Client: The target is an archaeal ArsR family transcriptional regulator: MKEWIWYQYPWTRLEDTTQFIQKMLSDEGKKKKEWSIEEIIEKFKEWYGIDVGKNYYEMAMDLLEKEGFIVKEVHNGKTMYRIKG

The starting minibinder is: HLEAEASSPADAIALADRLLSLVDPKKRARITVKLKEGVYISEREIHRTTDQLADLIRNKLGITDKRNYKVIPMIREDDNGRLHAKFNIFILN

Predicted starting complex, target first:
């Protein structure tokens, strides 16, 4: 028996993941402006009850930075994401 | 989070319809309809069922912006290559 996987094309999964994270952070980011990738993954699982795979979280955050929604910062070798606005 | 187990793809649509009646479309909601153990589905049926669920959401809740709802099918293959499926429905309004 194999694990549950998303039945979506990779680009659709990435687009959906990006939109899910943006929606989540638009709400949760009202009180918490800085996030580690681990905190993002934990909250994503809490909100949606699914896991999209490690690479998709990172790629989605890169897209959100490109769109200007967040800023990627490195603090003591650890990547942090700060929500703009 | 609302969950149900369905005995067929058609049953999954009917169960989703009933569960969507409990959703406030102005709030975030999650529905999962999982096919029962031993109920298998083809890839063509997954696509059709996903499309039917999307139509149901639009018609029942009046949501037209695709960014405000998602239907995400998930699959699991058994040792004999047969597919199990569940359908995750997210209302994001």
């Amino acid at each position: 028996m194999k694990e549950w996987i998303w039945y979506q094309y990779p680009w659709t999964r990435l687009e959906d993941t990006t939109q899910f994270i943006q929606k989540m952070l638009s709400d949760e980011g009202k009180k918490k402006k800085e996030w580690s990738i681990e905190e993002i993954i934990e909250k994503f699982k809490e909100w949606y009850g699914i896991d999209v795979g490690k690479n998709y979280y990172e790629m989605a955050m890169d897209l959100l930075e490109k769109e200007g929604f967040i800023v990627k910062e490195v603090h003591n070798g650890k990547t942090m994401y700060r929500i703009k606005g | 989070h609302l969950e149900a187990e369905a005995s067929s793809p058609a049953d999954a649509i009917a169960l989703a319809d009933r569960l969507l009646s409990l959703v406030d479309p102005k709030k975030r909601a999650r529905i999962t309809v999982k096919l029962k153990e031993g109920v298998y589905i083809s890839e063509r049926e997954i696509h059709r069922t996903t499309d039917q669920l999307a139509d149901l959401i639009r018609n029942k809740l009046g949501i037209t912006d695709k960014r405000n709802y998602k239907v995400i099918p998930m699959i699991r293959e058994d040792d004999n290559g047969r597919l199990h499926a569940k359908f995750n429905i997210f209302i994001l309004n």

Where do they meet?

Consultant: The binder's third strand pairs with the target's N-terminal stretch around Trp4, Ile5, Trp6 and Tyr7. Beside it lies a largely helical target patch that includes Asp16, Phe20, Lys23, Trp47 and Tyr48. Every structure and outcome here is computed, with no measured affinity behind it.

Client: The first step swaps the binder's Glu37→Asn, Met74→Leu, Ile75→Tyr and Glu77→Val. Glu37 grazes the target's Met1; the others line its Lys2 to Tyr7 stretch. Is this a stronger binder or a weaker one?

Consultant: A weaker one, by prediction. No reliable bound arrangement emerges. Three swaps fall on the pairing strand and may disrupt it, but none can be singled out.

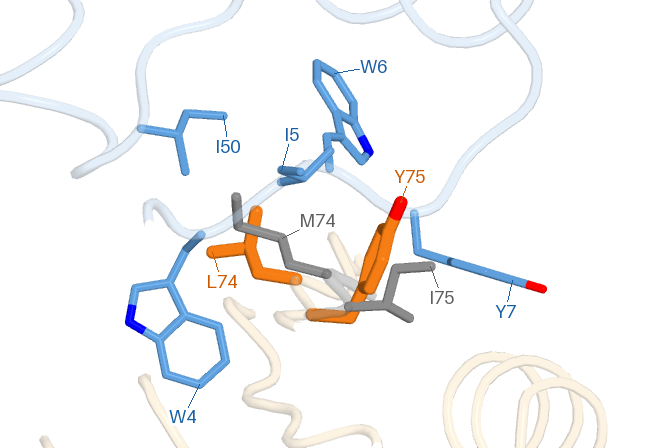
Met74→Leu and Ile75→Tyr by target Trp4 to Tyr7 and Ile50, with old side chains gray, new ones orange and target residues blue. These views use one predicted model apiece and draw its polar contacts as dashes; the description keeps to bonds found in a majority of the models.

Client: Next come Asp51→His and Ile75→Val. Asp51 has no lasting contact; Ile75 rests on the target's Ile5 and Tyr7. Where does this stand against the parent sequence, the best so far?

Consultant: About level in predicted binding, so the parent stays. Valine keeps both contacts and the backbone bond to Ile5, suggesting a smaller branched residue suffices. His51 stays clear of the target, and the binder's His47 loses its hydrogen bond to Tyr7.

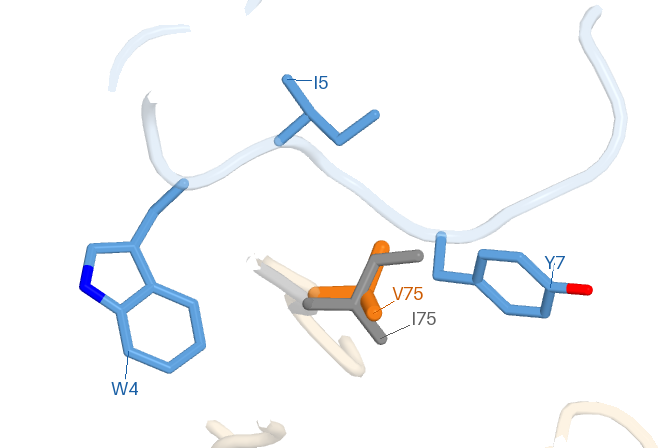
Ile75→Val beside target Trp4, Ile5 and Tyr7.

Client: Evaluate Pro73→Ala with Phe90→Tyr. Pro73 lies against the target's Tyr7, and Phe90 against its Phe20, Tyr48 and Ile50.

Consultant: Predicted affinity increases, and both swaps enter the parent sequence. Ala73 keeps only the backbone bond to Tyr7. Tyr90 leaves Ile50 to the binder's Met74, retains its aromatic neighbors and hydrogen-bonds to Tyr48's backbone. That added anchor plausibly helps, though the swaps share the credit.

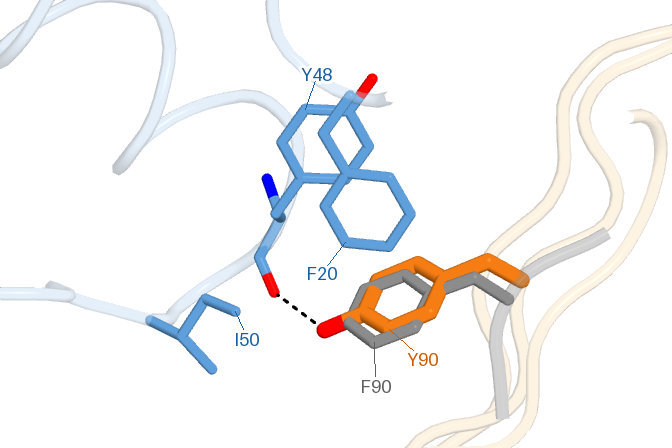
Phe90→Tyr among target Phe20, Tyr48 and Ile50.

Client: What would you anticipate from Arg30→Gln and Arg76→Tyr? Arg30 leans on the target's Tyr48 and bonds to its backbone; Arg76 touches its Lys2 and Trp4.

Consultant: A large predicted decline. Gln30 keeps only the hydrogen bond, and Tyr76 touches only Trp4. A rigid ring may follow the target's terminus less well than a long, flexible arginine, though either swap could be responsible.

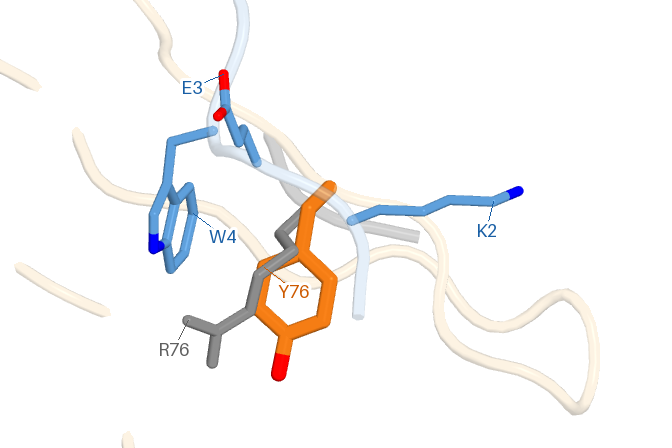
Arg76→Tyr beside target Lys2, Glu3 and Trp4.

Client: After Met74→Gln and Asp79→Glu, does the binder attach better? Met74 sits among the target's Trp4, Ile5, Trp6 and Ile50; Asp79 makes no regular contact.

Consultant: No, it is expected to attach less well. Gln74 keeps the same neighbors and Glu79 stays out of contact. The likely cost is placing a polar amide in greasy surroundings.

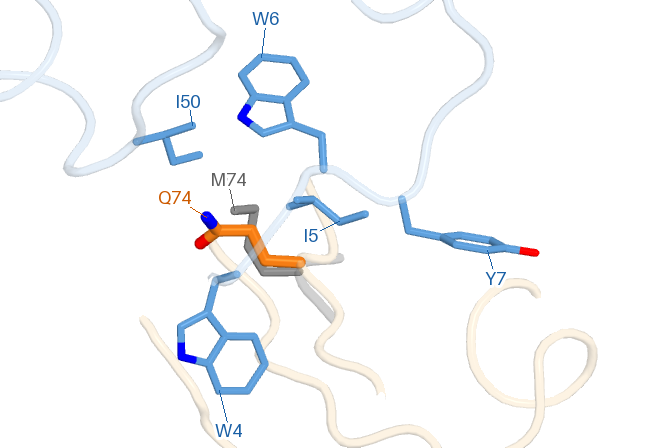
Met74→Gln among target Trp4 to Tyr7 and Ile50.

Client: Are Ile75→Ala and Tyr90→Phe likely to strengthen binding? Ile75 meets the target's Ile5 and Tyr7; Tyr90 meets its Phe20 and Tyr48.

Consultant: No, the prediction is much weaker binding. Phe90 regains Ile50 but cannot bond to Tyr48's backbone. Ala75 keeps its contacts with far less bulk, and the binder's His47 stops packing against Tyr7. Both the missing hydroxyl and the thinner packing probably count.

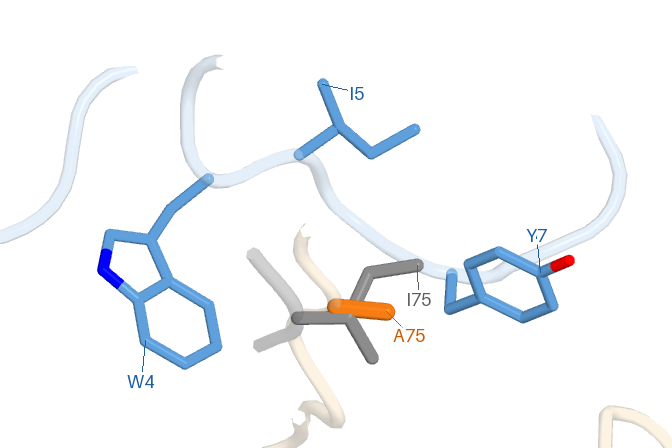
Ile75→Ala beside target Trp4, Ile5 and Tyr7.

Client: Take Ile13→Leu, Ala73→Pro, His84→Gln and Tyr90→Phe. Ile13 is off the interface; the others touch the target's Tyr7, Trp4 and Phe20–Tyr48 pair, respectively. Stronger or weaker?

Consultant: Weaker, as modelled. Pro73 restores packing on Tyr7, but Gln84 only brushes Met1 and Trp4, and Phe90 again forfeits the hydrogen bond. This fits a useful hydroxyl at 90 without isolating it.

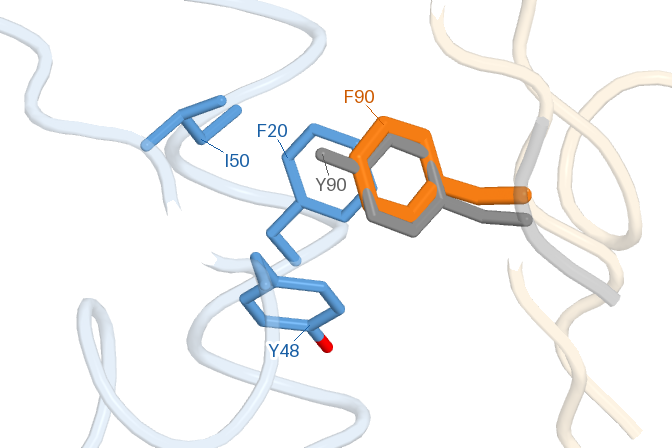
Tyr90→Phe among target Phe20, Tyr48 and Ile50.

Client: Where do Arg28→Met, Glu43→Phe, Arg76→Met and Glu77→Leu leave us? Arg28 rests on the target's Trp47, Glu43 hydrogen-bonds to its Tyr7, Arg76 touches its Lys2 and Trp4, and Glu77 skims Lys2.

Consultant: Behind the parent in predicted binding. Packing largely survives, and Met28 also reaches Lys23. However, Phe43 cannot hydrogen-bond to Tyr7, and the binder's Asn68 and Leu92 lose contacts with Lys23. These exposed edges seem to gain little from hydrophobic replacements.

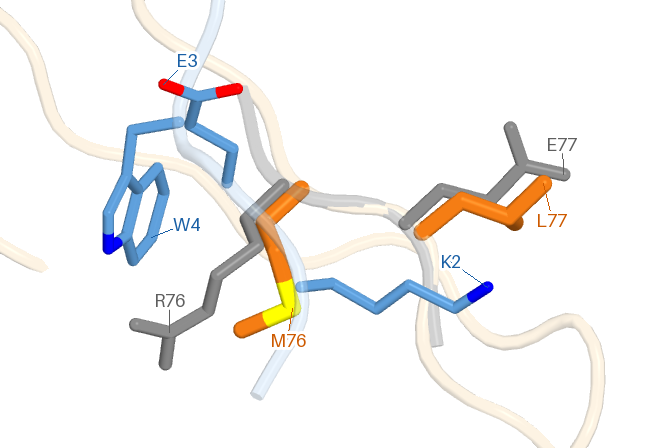
Arg76→Met and Glu77→Leu beside target Lys2, Glu3 and Trp4.

Client: Evaluate Arg67→Leu, Lys70→Met, Lys86→Tyr and Tyr90→Val. On the target, Arg67 grazes Lys23, Lys70 forms a salt bridge with Asp16, Lys86 touches Trp4, and Tyr90 engages Phe20 and Tyr48.

Consultant: Computed affinity decreases sharply, and the binder finds no dependable placement. Removing both the charge at 70 and the ring at 90 could undo its hold on the helical patch, but individual effects remain unknown.

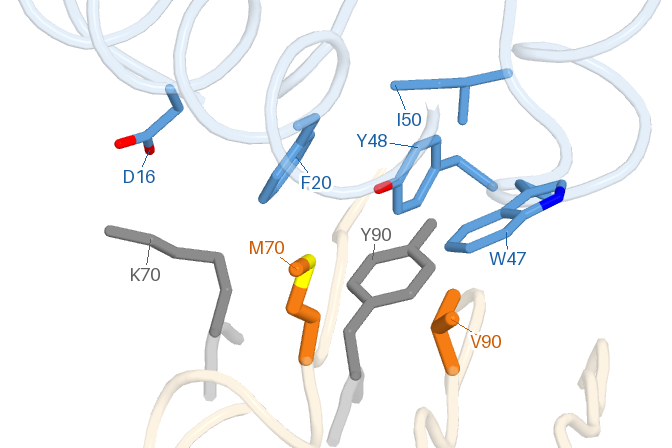
Lys70→Met and Tyr90→Val near target Asp16, Phe20, Trp47, Tyr48 and Ile50.

Client: What would you expect from Arg28→Lys, Glu43→Gln, Arg67→Ser and Asp78→Val? Arg28 touches the target's Trp47 and Glu43 bonds to its Tyr7; the last two skim its Lys23 and Lys2.

Consultant: A predicted decline. Lys28 and Gln43 preserve their contacts, while Ser67 and Val78 lose only faint ones. The contacts do not really explain this result.

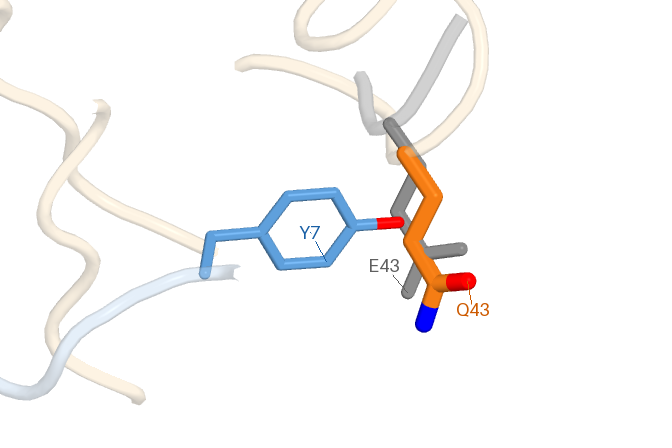
Glu43→Gln beside target Tyr7.

Client: Does it attach better after Arg30→Lys, His47→Tyr, Ile72→Val and Ile75→Val? Arg30 engages the target's Tyr48, His47 bonds to its Tyr7, Ile72 touches its Trp6 and Phe20, and Ile75 meets Ile5 and Tyr7.

Consultant: Yes, it is predicted to attach better, and all four join the parent sequence. The binder's Tyr47 gives up the hydrogen bond but spans Tyr7 and Tyr9, while Val72 adds Ile50. Lys30 keeps just the bond to Tyr48's backbone, and the binder's Arg28 gains a salt bridge to the target's Asp27. Val75 keeps its contacts and looked neutral earlier, so broader packing at 47 and 72 is a plausible source of the gain.

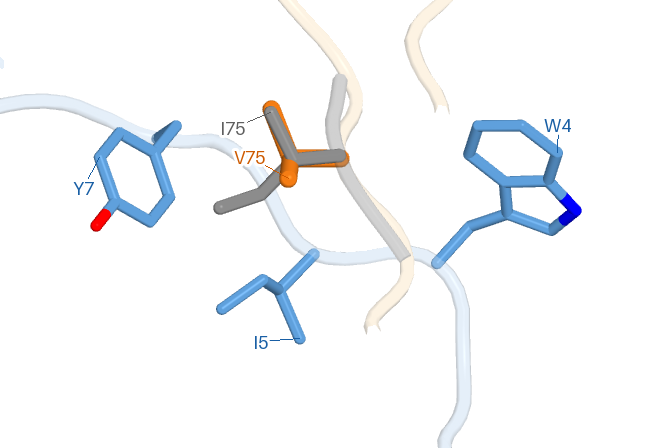
Ile75→Val against target Trp4, Ile5 and Tyr7.

Client: Are Tyr47→Val and Asp79→Leu likely to strengthen binding? The binder's Tyr47 covers the target's Tyr7 and Tyr9; Asp79 brushes its Met1.

Consultant: No, they probably weaken it greatly in the model. Leu79 settles against Met1, but Val47 scarcely reaches Tyr7 and loses Tyr9. Valine seems too short to replace the ring.

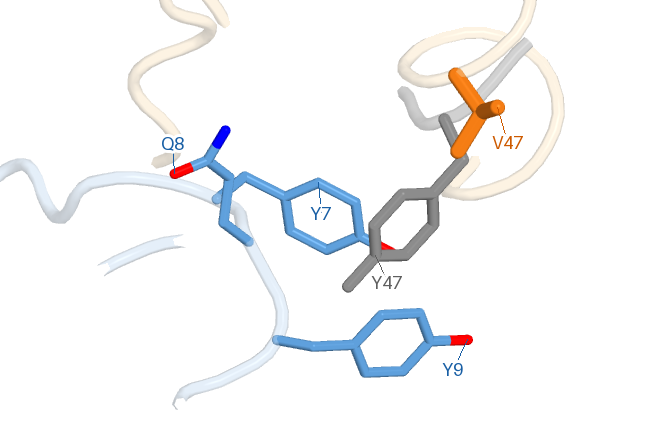
Tyr47→Val beside target Tyr7, Gln8 and Tyr9.

Client: Consider Ala73→Leu and Val75→Arg. Their backbones bond to the target's Tyr7 and Ile5, respectively, and Val75 also touches Tyr7. Stronger or weaker?

Consultant: Far weaker by prediction, with no convincing complex. Larger side chains here may crowd Tyr7 and keep the strands apart, which would also fit the earlier result with tyrosine at 75.

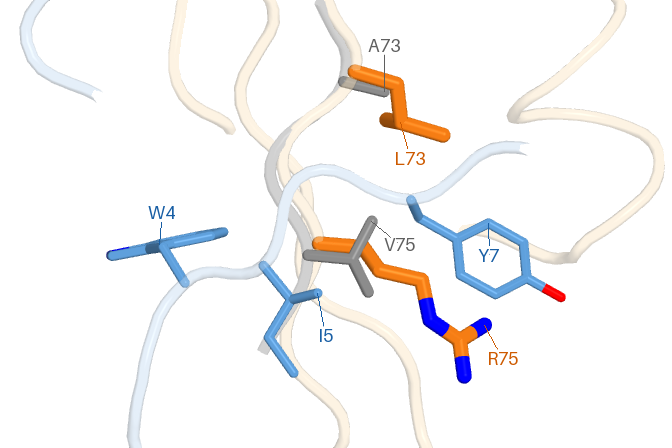
Val75→Arg and Ala73→Leu near target Trp4, Ile5 and Tyr7.

Client: Where does the variant with Ala54→Lys and Lys86→Tyr stand? Ala54 has no stable contact, and Lys86 lies against the target's Trp4.

Consultant: Ahead in predicted binding, so both are carried forward. Tyr86 packs against Trp4, which the binder's Lys34 now leaves, and Lys54 just grazes the target's Gln8. Ring-to-ring packing is the likelier contributor, suggesting Tyr86 was not the problem in its earlier combination.

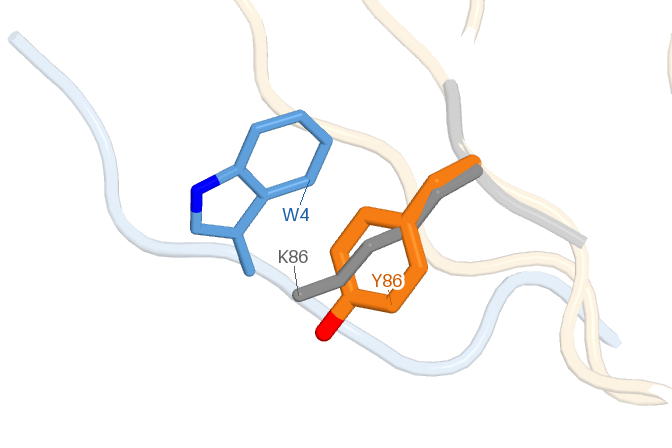
Lys86→Tyr beside target Trp4.

Client: Evaluate Glu43→Arg, Glu77→Tyr, Tyr86→Ala and Leu92→Gln. On the target, Glu43 bonds to Tyr7, Glu77 now forms a salt bridge with Lys2, Tyr86 touches Trp4, and Leu92 meets Phe20 and Lys23.

Consultant: Predicted affinity decreases steeply. Arg43 still bonds to Tyr7, but Tyr77 loses the salt bridge and Gln92 lets go of the target. Ala86 offers Trp4 only a methyl group, and the binder's His84 loses that contact. These losses probably add up.

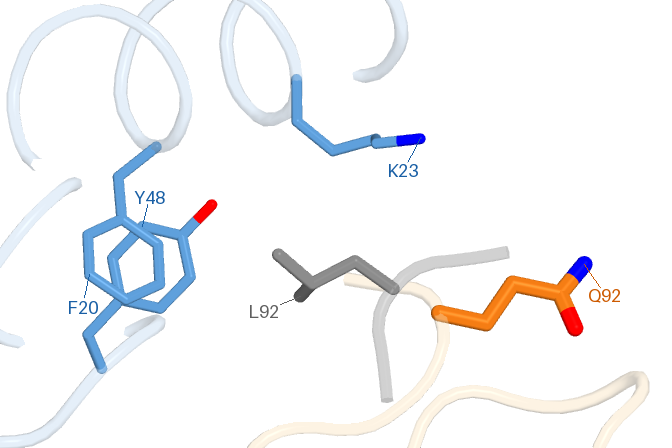
Leu92→Gln near target Phe20, Lys23 and Tyr48.

Client: What would you anticipate from Arg28→Lys and Ala85→Phe? Arg28 pairs with the target's Asp27 and rests on its Trp47; Ala85 skims its Trp4.

Consultant: A large predicted decline. Lys28 keeps Trp47 but loses the salt bridge, perhaps for lack of reach. Phe85 makes no lasting target contact and might strain the binder's own fold, so the cause is uncertain.

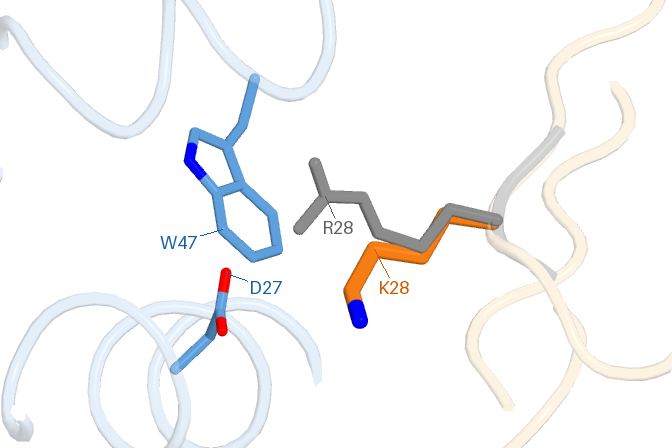
Arg28→Lys near target Asp27 and Trp47.

Client: Which design is best overall?

Consultant: The one carrying Arg30→Lys, His47→Tyr, Ala54→Lys, Ile72→Val, Pro73→Ala, Ile75→Val, Lys86→Tyr and Phe90→Tyr. It has a confidently modelled interface and is predicted to bind far better than the start: HLEAEASSPADAIALADRLLSLVDPKKRAKITVKLKEGVYISEREIYRTTDQLKDLIRNKLGITDKRNYKVVAMVREDDNGRLHAYFNIYILN

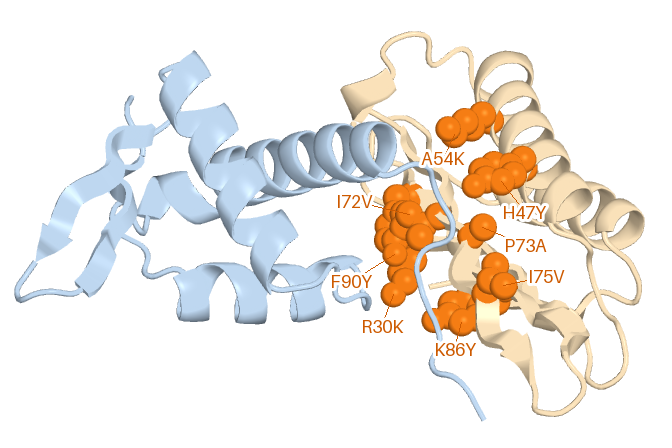
The final complex, with the target pale blue, the binder pale orange and side chains that differ from the start as orange spheres.

Client: What does this target want from a binder?

Consultant: The predictions favor a strand paired with the target's Ile5 and Tyr7, with a small residue at binder position 73, valine or isoleucine at 75, and hydrophobic Val72 and Met74 against the target's Trp6 and Ile50. Around it they favor binder tyrosines: 47 on Tyr7 and Tyr9, 86 on Trp4, and 90 on Phe20 and Tyr48, bonding to the latter's backbone. Leu92 adds packing against Phe20.

At the edges, they favor keeping the binder's Arg28, Lys70 and Glu77 opposite the target's Asp27, Asp16 and Lys2, along with a long side chain at 76 and a hydrogen-bonding one at 43. Because the swaps come in groups, each preference is an inference. The things to avoid are bulk at 73 and 75, alanine at 75, polar replacements at 74 or 92, wholesale removal of edge charges, and small side chains in place of those tyrosines.